The surface this binder covers is mostly helical, with a tyrosine and several aliphatic side chains set among charged and polar ones. It belongs to a CZB domain-containing protein from Methylophaga.

Target sequence: MQKIILMASTASFLNTVKLDHAVWKNQIYAAIDTENYQFSVNDHTQCRLGEWYYRGAGASEYVALNNFKAIEKPHEQVHVSGKAAIQAAANGDKAETLNMLSAMEHASIQVVSAIDDLLDEYFNQLHRYSK

Starting minibinder, 81 residues: SAAALAALLLAALPALLRLARRMPGTEEQKNPLKEIVKFPYEQIESIDDDEEVEEYKEEFEENLEEFREFMRREERRQRRR

Predicted complex (target, then binder):
Amino acid sequence: MQKIILMASTASFLNTVKLDHAVWKNQIYAAIDTENYQFSVNDHTQCRLGEWYYRGAGASEYVALNNFKAIEKPHEQVHVSGKAAIQAAANGDKAETLNMLSAMEHASIQVVSAIDDLLDEYFNQLHRYSK
Amino acid sequence: SAAALAALLLAALPALLRLARRMPGTEEQKNPLKEIVKFPYEQIESIDDDEEVEEYKEEFEENLEEFREFMRREERRQRRR
């Protein structure tokens, strides 16, 4: 009975997480642009996606799905690369700054892809069992 | 919302242009700069169309062309010097 409500809530949340990471990335760019190298960024376990993934409904409801597992590595890479970009900029290493920003953006699209694949997998499984 | 996501992705391009101007590129830096803009472009293009998102996509394309023009001018300047 509540599976459709749970799915709609999960889909709404995961699409909101895309906004969170867009904001997070813009904070990285702003920190480097304004030379605010002491700007503190959360790691991948401390954001809303991380809380959902490790300690929330993600961990309890979706851990067996392959597309759930596929989120972890690129999600960690976004946060690690963004933090590394600020550190490289603080050290005056312009080439490494750009390399880490590129890695951050590449990992970011992989997170979005993994989220979209998870939603498709979950939705298709729900439809299969509901029929 | 989809429009909010499109607006946030668009907001990254002016900051990227400012960063590129502060970090005069060697040939090694050209590919990372192209990659930094390529992935946000792919993300915004994947958003389902409606009228409001389409306006943001058009503005994104305009800012991206400005960024590409900047990169071309930098290449010409480096070759002349």

The binder's first helix runs along the target from Lys18 to Asp33, passing Tyr29. A loop leads into its second helix, and together these follow the target from Lys94 to Ile109. All structures and binding outcomes here come from computational prediction, not measurement. Each variant is made from the best design so far, called the parent.

## Variant 1: L9F, E35K, I36P

Binder Leu9 and Glu35 only graze target Lys25 and Ser102, respectively, while Ile36 in helix 2 nestles among target Tyr29, Leu98, Leu101 and Ser102. Computed binding goes down, and the binder cannot be placed reliably. Proline is the likeliest culprit, since it lacks the backbone NH a helix needs.

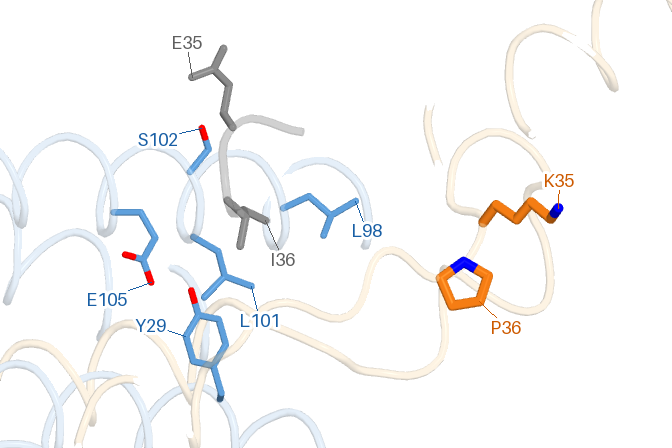
I36P and E35K overlaid on the parent's pose near target Tyr29, Leu98 and Ser102, with old side chains gray, new ones orange and target residues blue. In every panel, a dashed line is a polar contact in that particular model; the text counts only contacts that most of the models share.

## Variant 2: L8A, A11I

In helix 1, Leu8 rests on target Ala22 and Val23 and makes a backbone hydrogen bond to target Asn26, which binder Ala11 brushes. The pair is computed to be unfavorable. With no dependable model of the complex, it is unclear whether removing bulk or adding it is responsible.

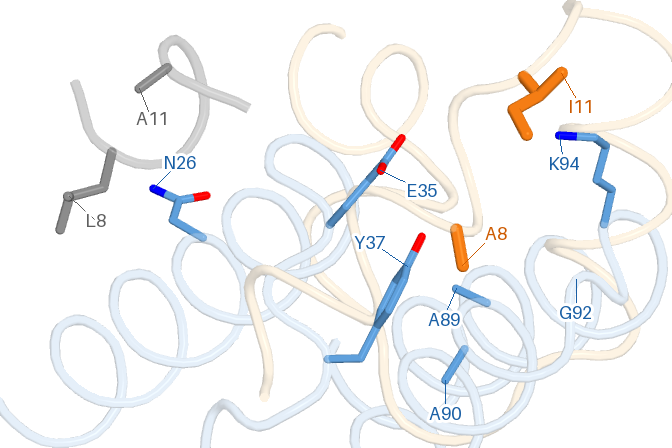
L8A and A11I overlaid on the parent's pose, with target Asn26, Glu35 and Tyr37.

## Variant 3: A15V, Q43L

Binder Ala15 just reaches target Tyr29, and Gln43 leans on target Ile109. Predicted binding is weaker, with an uncertain docking position. Valine's modest helix propensity or the loss of glutamine's polar tip could contribute.

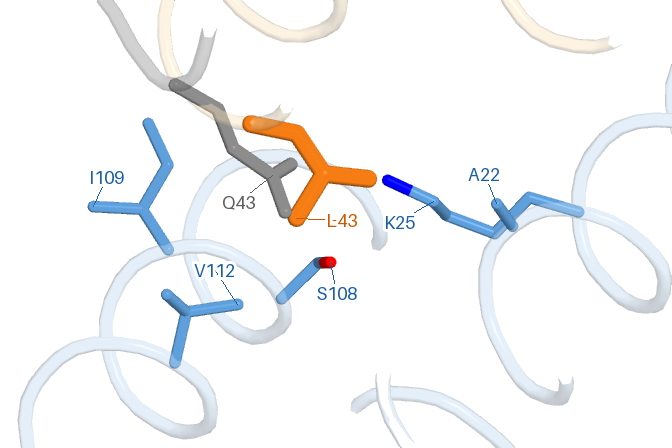
Q43L with target Lys25, Ser108, Ile109 and Val112.

## Variant 4: L9I, M23E

Binder Leu9 skims target Lys25, while Met23 in the loop lies against target Lys94 and Leu98. These mutations are predicted to diminish binding. No clear arrangement emerges, but a carboxylate may be a poor substitute for methionine against leucine, even with a lysine nearby.

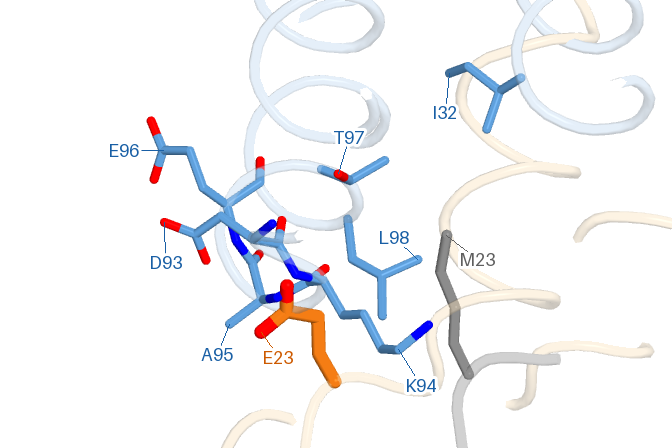
M23E overlaid on the parent's pose near target Lys94, Ala95 and Leu98.

## Variant 5: L5Q, L8K

Binder Leu5 covers target Lys18 and Leu19, and Leu8 covers target Ala22 and Val23. The variant is expected to be a weaker binder. Its placement is unresolved, though polar replacements plausibly suit this largely greasy patch poorly.

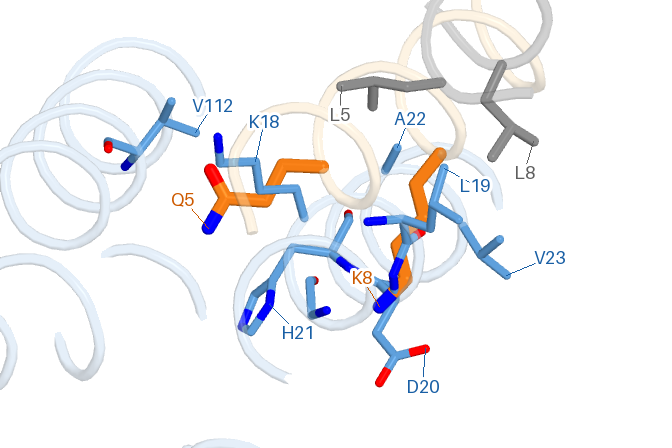
L5Q and L8K overlaid on the parent's pose near target Lys18, Leu19, Ala22 and Val23.

## Variant 6: L16T, Q29N

Binder Leu16 contacts target Tyr29, and binder Gln29 meets target Ala95 and Leu98. Computed binding falls, leaving no trustworthy contacts to inspect. Both replacements are shorter and may reach the target less well.

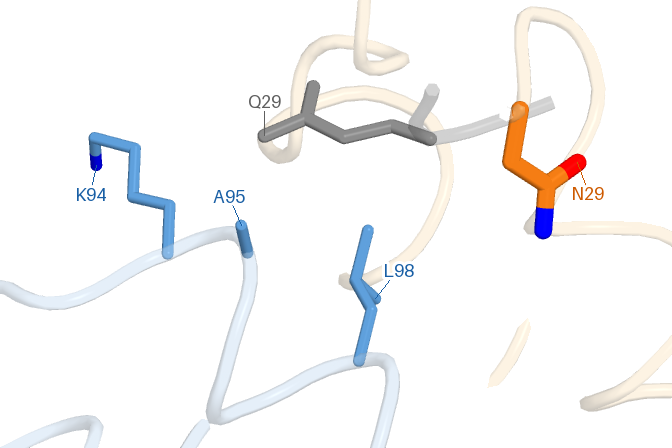
Q29N overlaid on the parent's pose near target Lys94, Ala95 and Leu98.

## Variant 7: A15F, F39H

Binder Ala15 makes only glancing contact with target Tyr29, while Phe39 sits on target Glu105, His106 and Ile109. Predicted binding is stronger, and this becomes the parent.

Phe15 spreads across target Tyr29, Ala30 and Asp33, and His39 hydrogen bonds to target Lys25 and Ser108. Fuller packing, a better polar match or both may outweigh the losses: binder Arg22's salt bridge to target Glu35 and Gln43's contact with target Ile109.

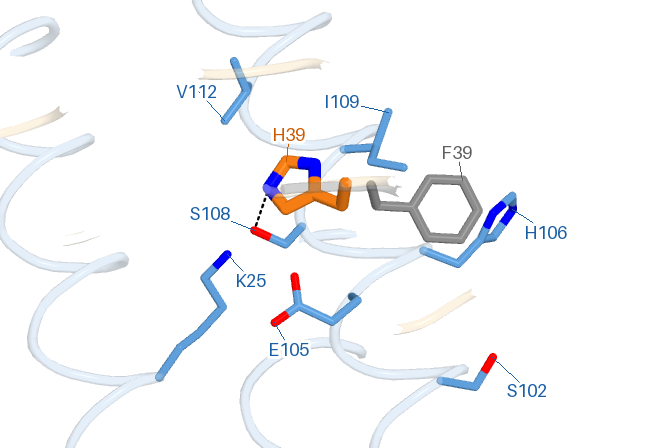
F39H with target Lys25, Glu105, His106, Ser108 and Ile109.

## Variant 8: A12R

Binder Ala12 tucks against target Tyr29. Replacing it with arginine is computed to be unfavorable. Arg12 gains a salt bridge to target Glu105 and a hydrogen bond to Asn26, but approaches the target's positive Lys25, and binder His39 loses its hydrogen bonds. Those costs may exceed the gains.

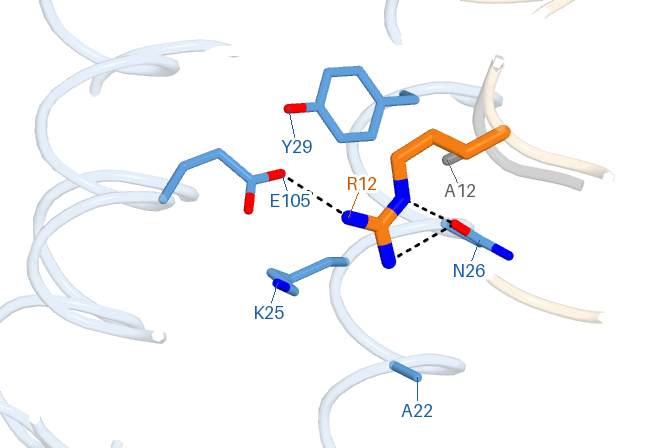
A12R with target Lys25, Asn26, Tyr29 and Glu105.

## Variant 9: L16F, E42Q

Binder Leu16 lies on target Tyr29, and Glu42 grazes target Ile109. Computed binding drops sharply, and the complex is poorly defined. Another ring beside binder Phe15 might crowd the tyrosine, although E42Q could also matter.

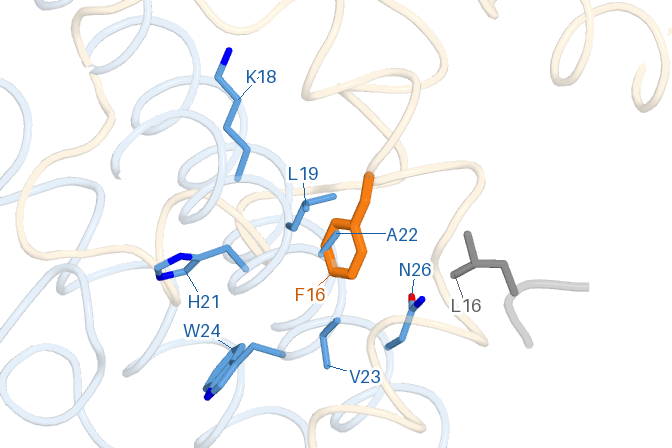
L16F overlaid on the parent's pose, with target Leu19, Ala22, Val23 and Asn26.

## Variant 10: L8A

Binder Leu8, against target Ala22 and Val23, is now trimmed on its own. Computed binding goes up, and the mutation is kept. Ala8 retains the backbone hydrogen bond to target Asn26, and binder Ala4 replaces Leu5 on target Leu19. Binder His39 loses its hydrogen bonds but gains contact with target His106.

A smaller side chain may let the helix settle differently. The result in variant 2 therefore probably reflects A11I or the different parent.

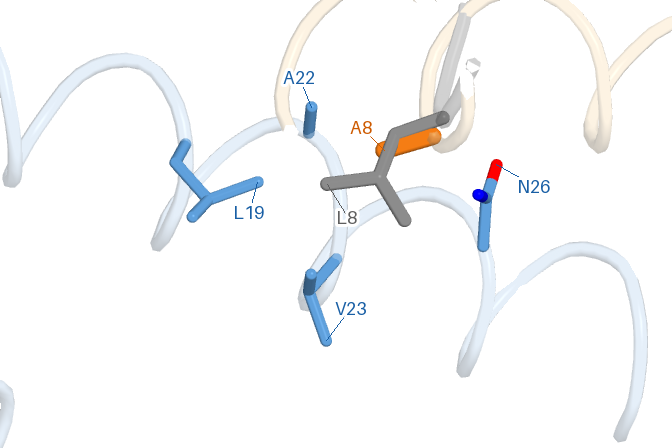
L8A with target Leu19, Ala22, Val23 and Asn26.

## Variant 11: A8L, H39M

Binder Ala8 has its backbone bond to target Asn26, and His39 rests on target Glu105, His106 and Ile109. Predicted binding is much weaker, with no settled orientation. Restoring Leu8 alone would recreate variant 7, so the further damage points to methionine, perhaps because this site prefers a ring.

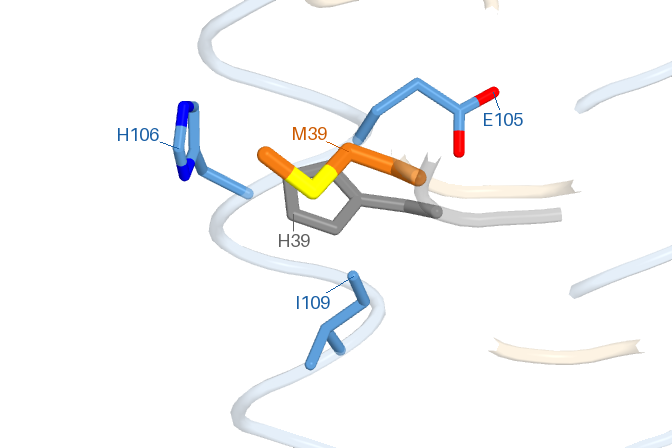
H39M with target Glu105, His106 and Ile109.

## Variant 12: R22K, G25D, P32L

Binder Arg22 hydrogen bonds to the backbone of target Ile32 and Asp33, loop residue Gly25 has no lasting contact, and Pro32 touches target Leu98. The combination is predicted to boost binding and is carried forward.

Lys22 keeps the bond to target Asp33's backbone and forms a salt bridge with its side chain. Asp25 stays uninvolved, while Leu32 spans target Leu98 and Asn99 as binder Leu33 leaves Leu98. Replacing proline may also steady helix 2, but the contributions cannot be separated.

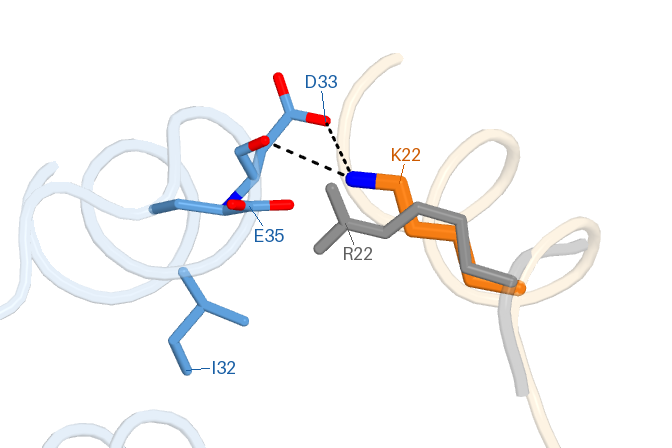
R22K with target Ile32, Asp33 and Glu35.

## Variant 13: A12R, P40L

Binder Ala12 meets target Tyr29, and Pro40 meets target Glu105. Computed binding is essentially unchanged, so the parent stays. Arg12 again pairs with target Glu105 while approaching Lys25, and Leu40 finds no consistent partner. A more regular helix 2 might offset the arginine's cost.

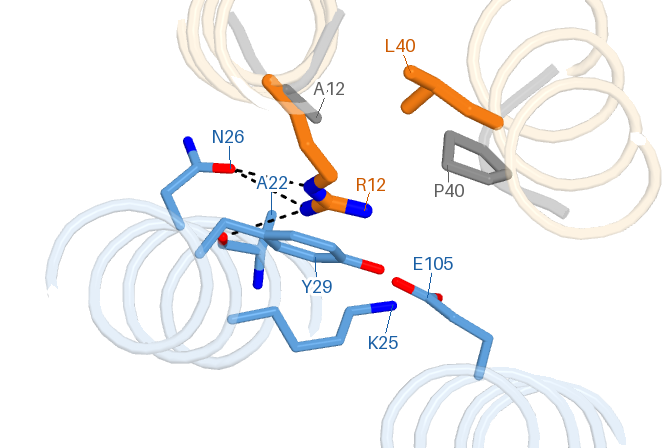
A12R and P40L with target Lys25, Asn26, Tyr29 and Glu105.

## Variant 14: L19S, Q43W

Binder Leu19 lightly touches target Leu101, and Gln43 skirts target Lys18, Lys25 and Val112. This is expected to be a far weaker binder, and it has no reliable placement. Such faint contacts don't explain the drop, though serine might undermine the binder's own packing or tryptophan might not fit.

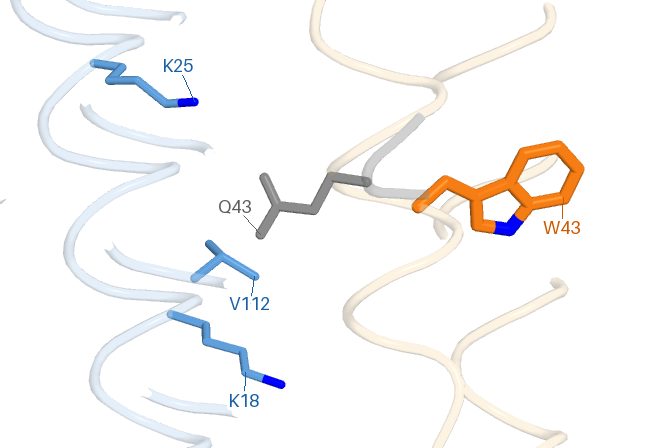
Q43W overlaid on the parent's pose near target Lys18, Lys25 and Val112.

## Variant 15: L5A, E42F

Binder Leu5 leans on target Lys18, while Glu42 is at the fringe of target Ile109. The pair is computed to be strongly unfavorable. The bound geometry is uncertain, so lost packing on helix 1 and excess bulk on helix 2 both remain possible causes.

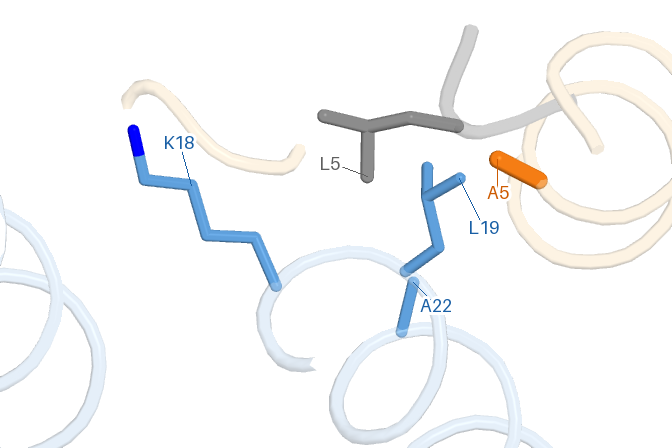
L5A with target Lys18, Leu19 and Ala22.

## Variant 16: Q29T, H39L

Binder Gln29 contacts target Ala95 and Leu98, and His39 contacts target Glu105, His106 and Ile109. Computed binding goes down steeply. Thr29 keeps only Leu98 and binder Leu32 loses target Asn99, yet Leu39 has the same neighbors as histidine. The contacts explain little, but leucine may match this partly polar site poorly.

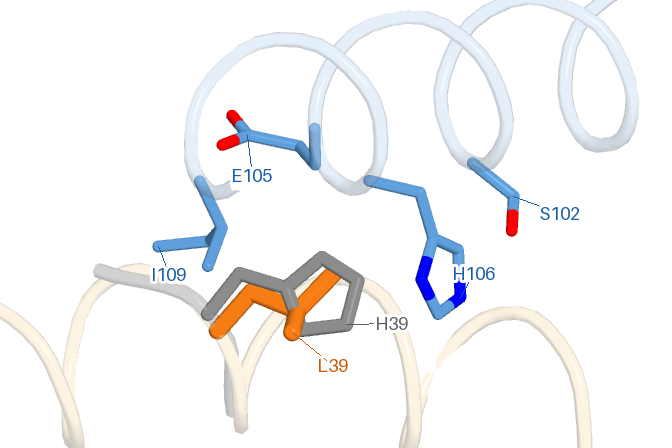
H39L with target Ser102, Glu105, His106 and Ile109.

## Variant 17: Q29T, P40L

Binder Gln29, on target Ala95 and Leu98, now changes together with Pro40, on target Glu105. Predicted binding is stronger, and both mutations are kept. Thr29 touches target Leu98 and Leu40 touches Glu105. Binder Leu33 returns to target Leu98, while target Ser102 gains a hydrogen bond from binder Glu35 and contact with His39.

Removing proline may help helix 2 seat itself, though neither mutation is tested alone. Since Q29T is tolerated here, H39L is the likelier problem in variant 16.

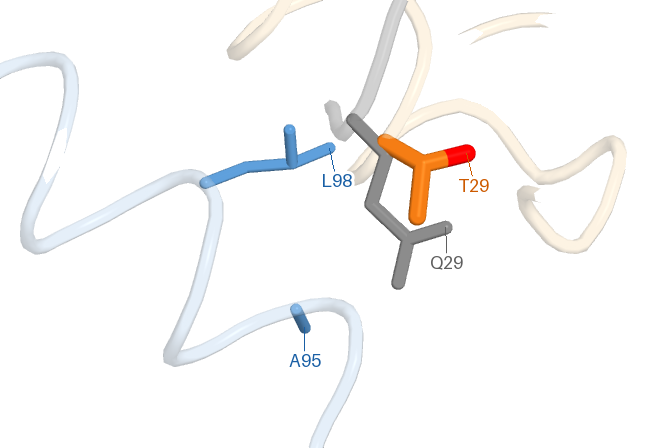
Q29T with target Ala95 and Leu98.

## What the predictions favor

Variant 17 is the best design overall, with far stronger predicted binding than the start. It carries L8A, A15F, R22K, G25D, Q29T, P32L, F39H and P40L.

Final sequence: SAAALAAALLAALPFLLRLARKMPDTEETKNLLKEIVKHLYEQIESIDDDEEVEEYKEEFEENLEEFREFMRREERRQRRR

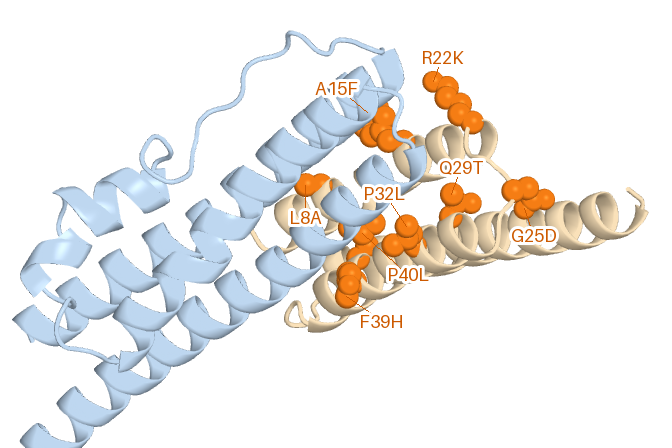
The final complex, with the target pale blue, the binder pale orange and side chains that differ from the start as orange spheres.

On binder helix 1, the predictions favor small residues at 8 and 12, facing target Ala22 and Tyr29, and phenylalanine at 15 over Tyr29 and Ala30. Positive side chains at 18 and 22 engage target Asp33.

In the loop and helix 2, they favor hydrophobic Met23, Leu32, Leu33 and Ile36, joined by Thr29, around target Leu98. Farther along, the preference turns more polar: binder Glu35 bonds to target Ser102, His39 lies against target Glu105, His106 and Ile109, and Gln43 bonds to target Lys25 and Glu105.

What to avoid is less certain, because most mutations come in combinations. In the binder, the predictions argue against proline in this stretch of helix 2, methionine or leucine at 39, an acid at 23, greasy replacements at 42 or 43, and giving up the leucines at 5, 16 and 19.